# Designing a minibinder against a Legionellales alpha/beta hydrolase

The target was an alpha/beta hydrolase from Legionellales.

Target sequence: MGILEGLKFFEGGSLMGAFPQAKQTSGVIKGPSGDLEMLTTFPVQPALHYVAVICHPHPLYQGTMHNKVVTTLAKSVMPQLPTVRFNFRGVMGSAGDYGDGIGEQDDLNAVLDWVKQALPTHQLLLMGFSFGGYVAASVANKRHDIHHLITVAPALRLGHFNQFTDVSCPWLVVYGDQDDVVSVEGLQSLVDNPPVKTLRGNKLVDAGHFFHGRLLDLQQCVVNEVADHVDGFIV

Starting minibinder: TIEEELREIYDEQMDRAEEEAEDPEELEELFERVQDQFQDLGAKIFVALEGGDEALARAYLREAEEKAEEFFE

A model of the two together, with the target as the first chain:
């Protein structure tokens, strides 16, 4: 139920002011360029006051909220936390056109604002993969309400990560040492010379950009990180 | 352009996944599989184009076309 009211099964369900209580719900919210396609999940026993918001990889190279790394990030926490995946402008059912990594920051802000209104007692866990890691970090550098930031193989070429000095929450950078899309040397340099003291790195040995054969290790890394920072989260 | 051709192949695969799915859970699985198929080829095309190797990028694009034809068989 839920997700697959997408293109074929989707009948234009606007998500209003309440976070959907179904295990999984497809819908839209109003974004800055029109509707943003949303996928929400809600745990059976909603005891924890965190919500995960997850950003997908590059729209021009066919990134969507269905990306395998993105779905792994959501699955890492969805048994215990509400989660939100969404499609950036111009992706699948989302209106508008690719925004050069800048418009997508406005999309993420709209999603985060909606989540805060829908779950006002919950703290924000923001995650992103590759392009989505850049967007997530950029927004976290400008907001004061992100409680935890996790970026997976973030796209360093899109911005000057060493200048994200206003990220005030714990920030984990996860990457593989065999990544052939994002510079491993650049990621190692970021971790070794971080813009903020709250940034830590986790390098997965023998893992590539998409974590083929290593997605369970990526999941375990995320689970351990969340468990270290969210009281009551069970490994 | 090569990017536009890749997008067209991808969009066709997503449309076919939508047509073939019998329920919402199957649609999500098909979308994930299409995404998985295209993420590696998309990255290879990107790297080839950044290196100025259009012939290599076109070779990967042909591979994407072949994989797309096989996907629903």
């Amino acid at each position: 139920m839920g997700i697959l009211e997408g293109l074929k099964f989707f009948e234009g369900g606007s998500l209003m002011g309440a976070f959907p209580q179904a295990k999984q719900t497809s819908g839209v919210i109003k974004g800055p360029s029109g509707d943003l396609e949303m996928l929400t999940t809600f745990p059976v026993q909603p005891a924890l006051h965190y919500v995960a918001v997850i950003c997908h990889p590059h729209p021009l190279y066919q990134g969507t909220m269905h990306n395998k790394v993105v779905t792994t990030l959501a699955k890492s926490v969805m048994p215990q936390l509400p989660t939100v995946r969404f499609n950036f402008r111009g992706v699948m059912g989302s209106a508008g056109d690719y925004g050069d990594g800048i418009g997508e920051q406005d999309d993420l802000n709209a999603v985060l604002d909606w989540v805060k209104q829908a779950l006002p007692t919950h703290q924000l866990l923001l995650m992103g993969f590759s392009f989505g890691g850049y967007v997530a970090a950029s927004v976290a550098n400008k907001r004061h309400d992100i409680h935890h930031l996790i970026t997976v193989a973030p796209a360093l070429r899109l911005g000057h990560f060493n200048q994200f000095t206003d990220v005030s929450c714990p920030w984990l950078v996860v990457y593989g040492d065999q990544d052939d899309v994002v510079s491993v040397e650049g990621l190692q340099s970021l971790v070794d010379n971080p813009p903020v003291k709250t940034l830590r790195g986790n390098k997965l040995v023998d893992a590539g950009h998409f974590f083929h054969g290593r997605l369970l290790d990526l999941q375990q890394c995320v689970v351990n990180e969340v468990a270290d920072h969210v009281d009551g989260f069970i490994v | 352009t090569i990017e536009e051709e890749l997008r067209e192949i991808y969009d066709e695969q997503m449309d076919r996944a939508e047509e073939e799915a019998e329920d919402p859970e199957e649609l999500e699985e098909l979308f994930e599989r299409v995404q998985d198929q295209f993420q590696d080829l998309g990255a290879k095309i990107f790297v080839a184009l950044e290196g100025g190797d259009e012939a290599l990028a076109r070779a990967y694009l042909r591979e994407a076309e072949e994989k797309a034809e096989e996907f629903f068989e």

All structures and binding effects described here came from computation, not from experiment.

## The edges of the interface and the His66 patch

Step 1 combined R7M, D23G and E50D. The binder's Arg7 had grazed the target's Gln62 and Gly90, Asp23 had brushed the target's Phe9, and Glu50 had formed a salt bridge with the target's Arg157. Little change in binding was expected, and the starting design stayed. Met7 settled against the target's Leu60, Gly23 still brushed Phe9, and Asp50 kept the salt bridge. The shorter acid apparently served about as well as the longer one.

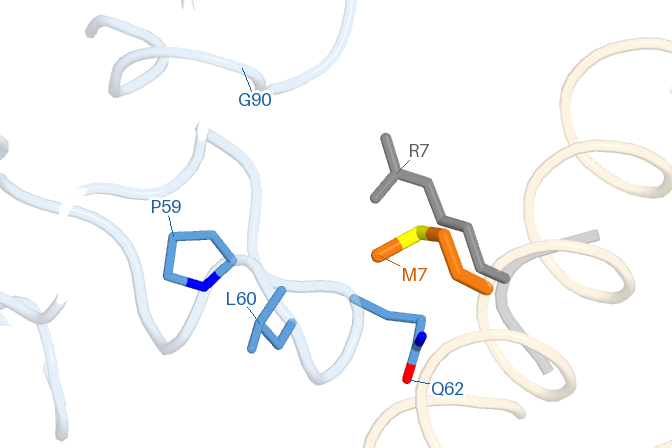
R7M beside the target's Pro59, Leu60, Gln62 and Gly90, with the old side chain gray, the new one orange and target residues blue. Each close-up shows one of several predicted models, with close polar atoms joined by dashes; the discussion ignores those that don't recur across predictions.

Step 2 made E28I and F31Y in the binder's second helix. Glu28 had paired with the target's Arg85, while Phe31 had rested on the target's His66 and Met92. The pair was expected to help greatly and was carried forward. Ile28 gave up the salt bridge and lightly touched the target's Gln24 and His66, and Tyr31 kept the old ring's partners. A nonpolar residue at 28 may have avoided the cost of stripping water from a charge, but these modest contacts did not explain so large a gain.

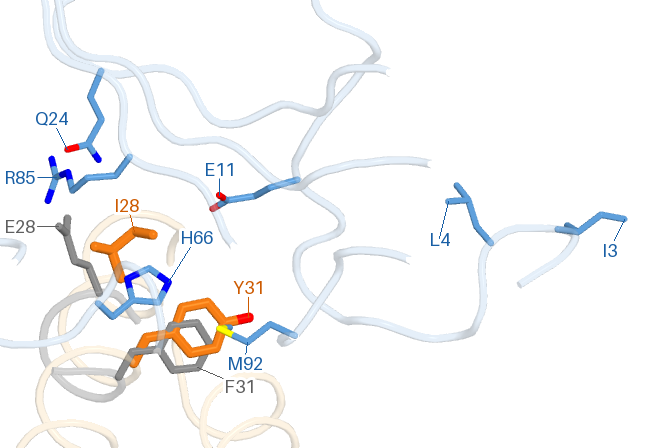
F31Y and E28I among target residues including Gln24, His66, Arg85 and Met92.

## Around the target's His212, Tyr61 and N-terminus

In step 3 came E20Q and D40Y. The binder's Glu20 had only skimmed the target's Lys8, whereas Asp40 had lain against the target's His212 and hydrogen-bonded to it. These substitutions were expected to hurt badly and were dropped. Gln20 had no lasting contact, and Tyr40 merely grazed the target's Asp180 and Phe210. The binder shifted, and its Glu50 lost the salt bridge to Arg157. A bulky ring was probably a poor replacement for a compact hydrogen-bond acceptor.

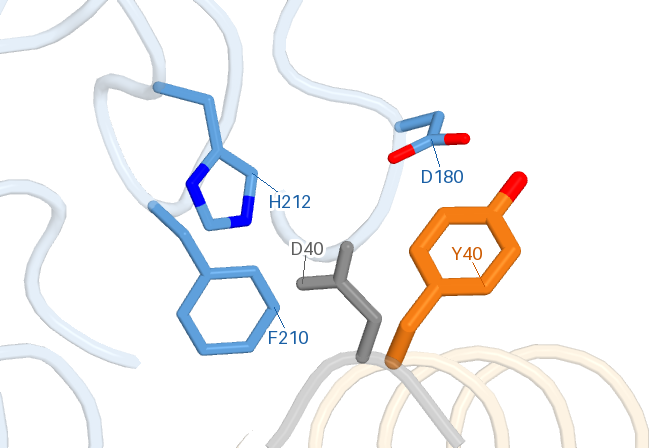
D40Y with the target's Asp180, Phe210 and His212.

Step 4 paired E20D with G42K, replacing binder residues that had made faint contact with the target's Lys8 and Tyr61, respectively. The expected harm was large, so neither was kept. No reliable bound arrangement emerged, leaving no contacts to inspect. Lysine was the more drastic change, and its long, charged chain may not have fitted beside Tyr61.

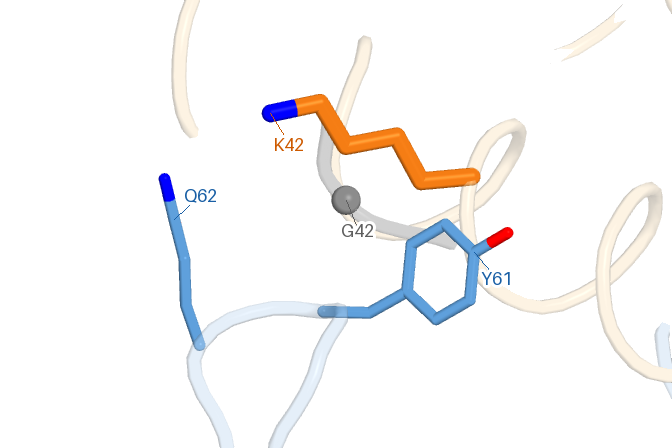
G42K near the target's Tyr61 and Gln62.

Step 5 introduced E18D, D23N and F38I. The binder's Glu18 had leaned on the target's Leu7, Asp23 had brushed Phe9, and Phe38 had no steady target partner. Together they were expected to hurt severely, and they were set aside. Asp18 made a backbone hydrogen bond to the target's Lys8 but sat near the like charge of its Glu5. Asn23 and Ile38 barely reached the target's Phe9 and Gln62, respectively. Repulsion in this arrangement may have contributed, as may the loss of a large ring from the binder's helix.

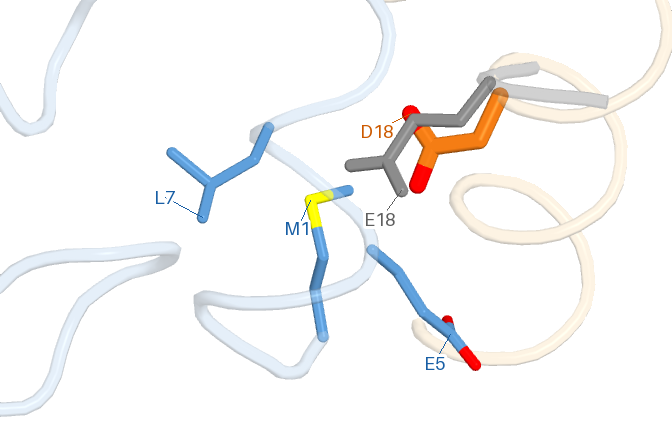
E18D alongside the target's Met1, Glu5 and Leu7.

## The target's Gln62 and the binder's first helix and turn

Step 6 was the single substitution Y10H, where the binder's Tyr10 had lain against the target's Gln62 and Thr64. It was expected to help and joined the best design so far. His10 retained only the Gln62 contact, while the binder's Phe46 newly reached the target's Arg157. The smaller, more polar ring plausibly suited the glutamine better, even though it touched less of the target.

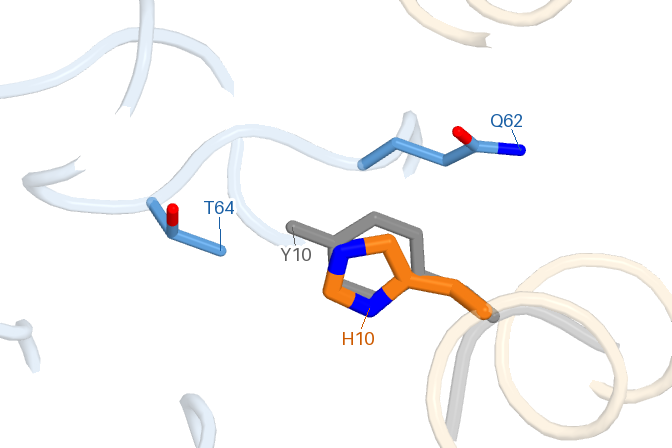
Y10H next to the target's Gln62 and Thr64.

Step 7 brought together R7K, E18D and G42A. All three old binder residues had made only glancing contacts: Arg7 with the target's Gly90, Glu18 with its Leu7 and Lys8, and Gly42 with its Tyr61. The combination was expected to help, and all three were adopted. Lys7 now packed against Gln62, Ala42 met Tyr61, and His10 gained a hydrogen bond to Gln62. Asp18 skimmed the target's Met1 and Gly2 without the repulsion of step 5, so that substitution was not prohibitive in itself. Alanine may have filled a small gap and steadied the helix, though the credit could not be divided.

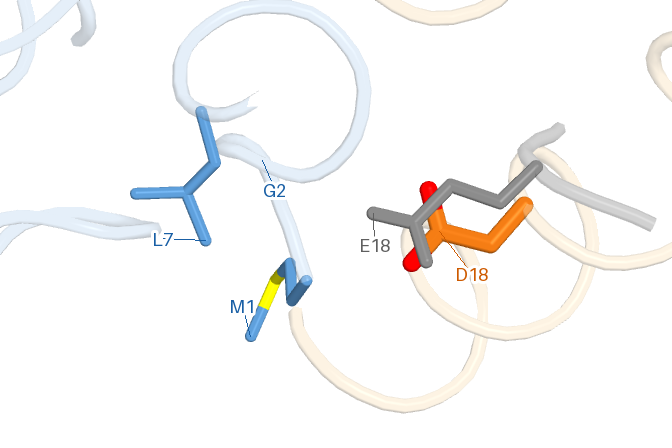
E18D with the target's Met1, Gly2 and Leu7.

Step 8 tested P24A at the start of the binder's second helix, where the proline had no consistent target contact. Binding was expected to stay much the same, and Pro24 remained. Ala24 did rest on the target's Phe9, but one methyl group at the rim probably buried too little surface to matter.

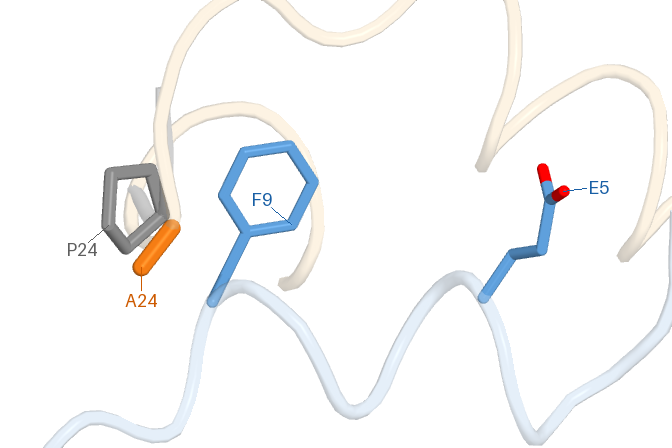
P24A near the target's Glu5 and Phe9.

## The surfaces around Met92, Tyr61 and Phe210

Step 9 made M14Q, D36T and A42V. The binder's Met14 had packed against the target's Met92, Asp36 had formed a salt bridge with its Lys68, and Ala42 had sat on its Tyr61. The set was expected to hurt considerably and was discarded. No bound position could be trusted. Glutamine made a greasy contact polar, threonine removed a charge, and branched valine may have crowded Tyr61, so any of them could have been responsible.

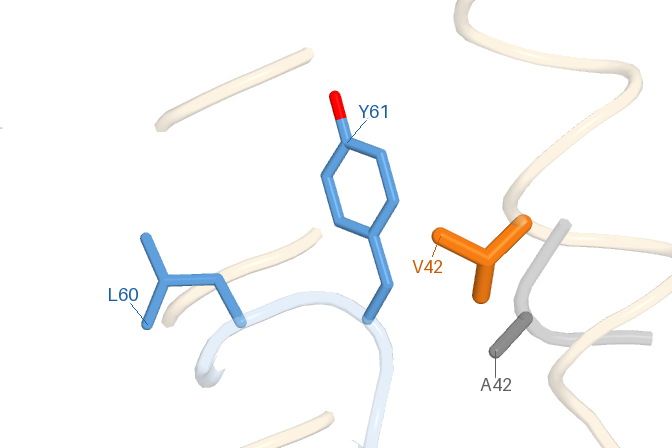
A42V beside the target's Leu60 and Tyr61.

Step 10 combined M14G, I28L and F46V. In the binder, Met14 had touched the target's Met92, Ile28 had by now settled on its Leu39 and His66, and Phe46 had covered its Tyr61 and Val181. Heavy damage to binding was expected, and the best design so far stood. The placement of the binder was again uncertain. Glycine and valine both removed nonpolar bulk, a likelier cause than the exchange of isoleucine for its isomer.

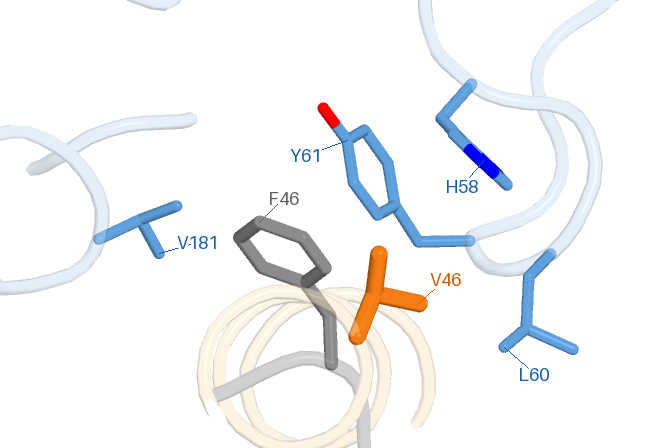
F46V with the target's His58, Leu60, Tyr61 and Val181.

Step 11 put aromatic rings into the binder through E3Y, D18Y and D40W. Glu3 had hydrogen-bonded to the target's Tyr61, Asp18 had grazed its Met1 and Gly2, and Asp40 had bonded to its His212. They were expected to hurt sharply, and none was retained. Tyr3 moved to the target's Leu60, while Tyr18 packed against its Met1 and Lys8 and bonded to the backbone of its Gly6 and Lys8. Trp40 hardly touched Phe210, and the binder's Asp36 lost its salt bridge. New contacts, including salt bridges elsewhere, apparently could not repay these losses.

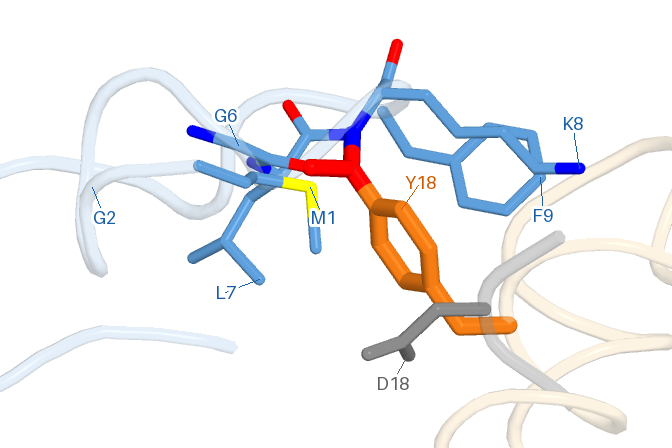
D18Y along the target's N-terminal stretch, including Met1, Gly6 and Lys8.

Step 12 tried F38G and F46Y. The binder's Phe38 had lacked a steady target contact, while Phe46 had spanned the target's Tyr61 and Val181. The pair was expected neither to help nor to hurt appreciably, and it was not adopted. Tyr46 kept both partners, suggesting that the six-membered ring was what mattered. Gly38 just brushed Gln62, and its tolerance argued against missing bulk as the explanation for step 5. The binder's His10 also lost its hydrogen bond without evident net cost.

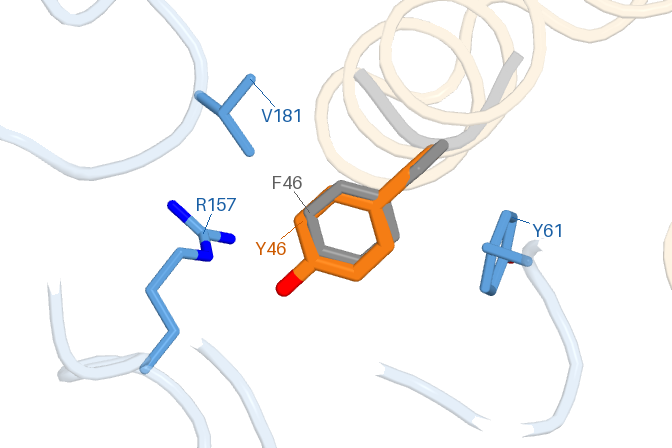
F46Y among the target's Tyr61, Arg157 and Val181.

Step 13 used E3M and D40F, replacing the binder acids that had hydrogen-bonded to the target's Tyr61 and His212. This was expected to hurt a great deal, and both acids stayed. No dependable complex was obtained. Tyrosine, tryptophan and phenylalanine at 40 had now all appeared in much poorer designs, which implicated the loss of Asp40, although each came with other substitutions.

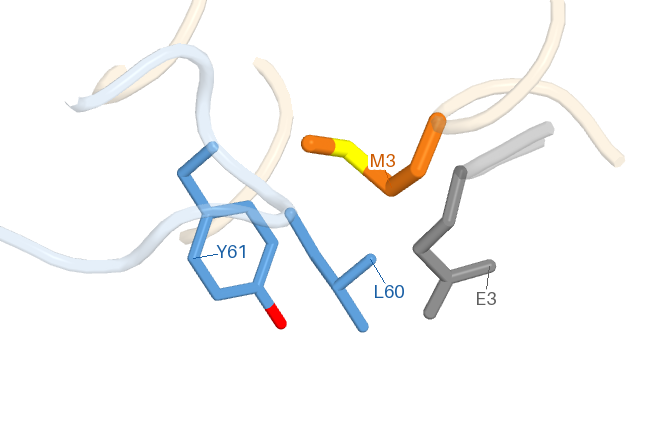
E3M near the target's Leu60 and Tyr61.

Step 14 joined E3L with Y31M. The binder's Glu3 had bonded to and packed against the target's Tyr61. Tyr31 had lain on the target's Gly2, His66 and Met92, with a hydrogen bond to the Gly2 backbone. The expected effect was negligible, so the best design so far was unchanged. Leu3 covered the target's Leu60 and Tyr61, and Met31 kept His66 and Met92. Nonpolar packing seemed able to stand in for both hydrogen bonds, which cast further suspicion on position 40 in steps 11 and 13.

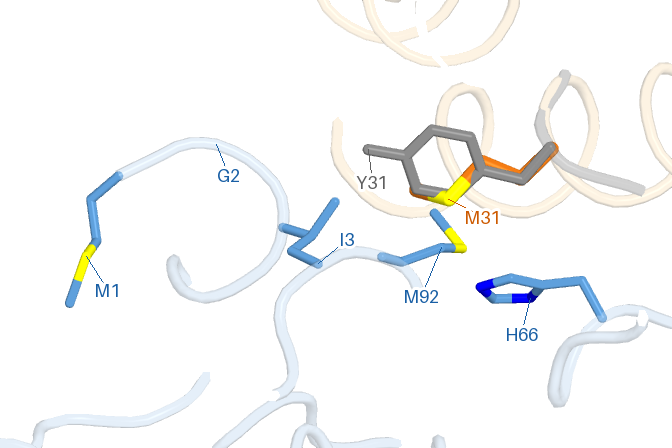
Y31M with target residues including Gly2, His66 and Met92.

## The target's loop from Leu60 to Asn67

Step 15 made Q35L, D36S and E50V. The binder's Gln35 had hydrogen-bonded to the backbone of the target's Gln62 and Thr64, and to the Thr64 side chain. Asp36 and Glu50 had formed salt bridges with the target's Lys68 and Arg157. The trio was expected to hurt substantially and was rejected. Leu35 still packed against the loop, Ser36 barely reached Lys68, and Val50 leaned on Arg157, but all those polar bonds were gone. Covering backbone groups without offering them a partner was probably costly, as was removing the charges.

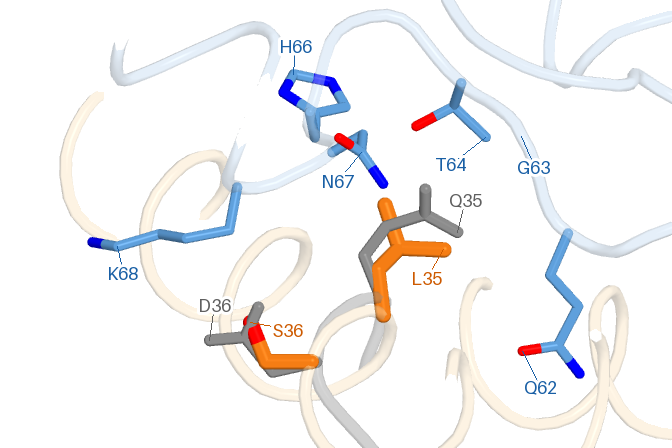
Q35L and D36S against the target's Gln62, Gly63, Thr64, His66, Asn67 and Lys68.

Step 16 combined L6K and F46H. The binder's Leu6 had rested on the target's Tyr61 and Gln62, and Phe46 on its Tyr61 and Val181. A large loss of binding was expected, and both were abandoned. Lys6 bonded to the backbone of the target's Leu60, and His46 bonded to Tyr61 but left Val181. The binder's Glu3 lost Tyr61 altogether. The target's ring seemed to need nonpolar neighbours more than new hydrogen bonds.

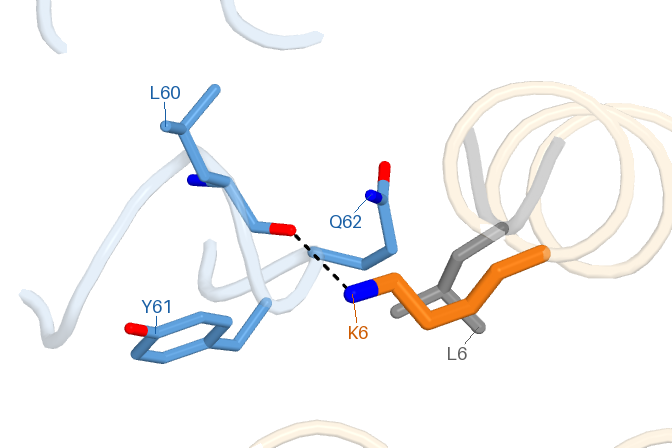
L6K beside the target's Leu60, Tyr61 and Gln62.

Step 17 introduced K7N and P24D. The binder's Lys7 had packed against the target's Gln62, while Pro24 had no regular partner. The two were expected to hurt and were not carried forward. Asn7 only skimmed the target's Pro59 and Leu60, His10 lost its bond to Gln62, and Asp24 found no steady contact. Because arginine, methionine and lysine had all been tolerated at 7, asparagine may simply have been too short.

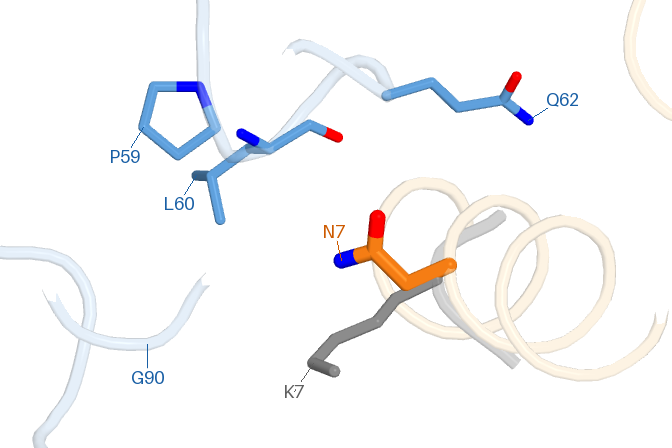
K7N with the target's Pro59, Leu60, Gln62 and Gly90.

Step 18 tested Q39D alone. The binder's Gln39 had hydrogen-bonded to the target's Asn67 and lain against its Phe210. The substitution was expected to hurt, so glutamine stayed. Asp39 kept the Phe210 contact but lost the hydrogen bond. It probably lacked the necessary reach or donor group, and it placed a charge against a nonpolar ring.

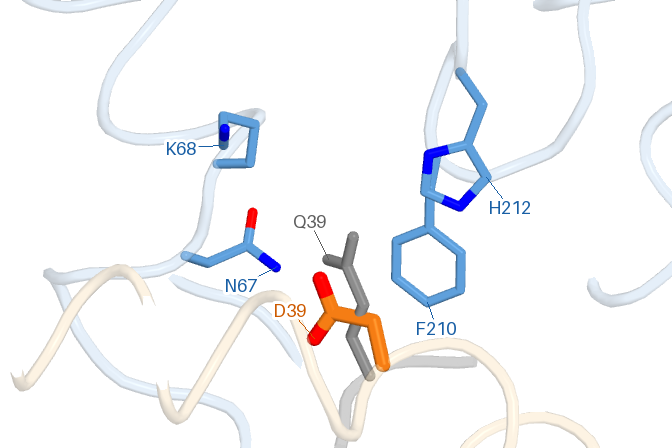
Q39D among the target's Asn67, Lys68, Phe210 and His212.

## The interface as a whole

The best design overall came from step 7 and carried R7K, Y10H, E18D, E28I, F31Y and G42A. Its interface was modelled with confidence, and it was predicted to bind far better than the starting design.

Final sequence: TIEEELKEIHDEQMDRADEEAEDPEELIELYERVQDQFQDLAAKIFVALEGGDEALARAYLREAEEKAEEFFE

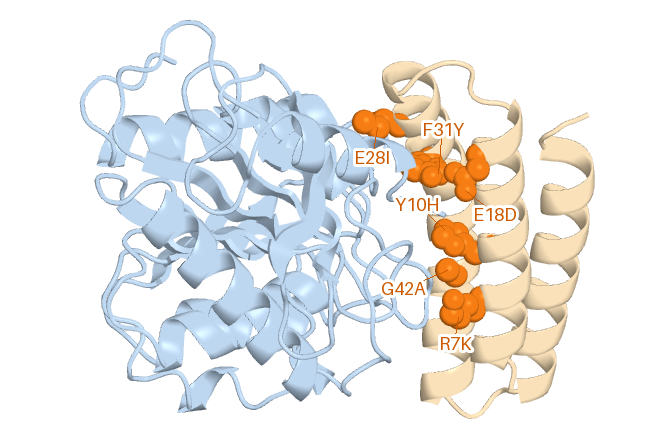
The final complex, with the target pale blue, the binder pale orange and the side chains that differ from the start as orange spheres.

The predictions favored a largely nonpolar collar around the target's Tyr61, supplied by the binder's Leu6, Ala42, Ile45, Phe46 and Leu49. Position 42 did best small, and 46 as phenylalanine or tyrosine, while 3 accepted glutamate or leucine. The target's Leu39, His66 and Met92 were well served by the binder's Met14, Ile28 and a sizeable residue at 31. Beside the target's Gln62, the preference was for histidine at 10 and a long side chain at 7.

The favored polar anchors were the binder's Gln35 on the target's loop at Gln62 and Thr64, Asp36 on Lys68, Gln39 on Asn67, Asp40 on His212, and an acid at 50 on Arg157. Of these, only Gln39 was tested alone, so the case for the others was less direct. The predictions weighed against aromatic rings at 40, anything larger than alanine at 42, polar replacements at 6 and 46, loss of methionine at 14, and giving up the polar anchors for extra packing or rim contacts.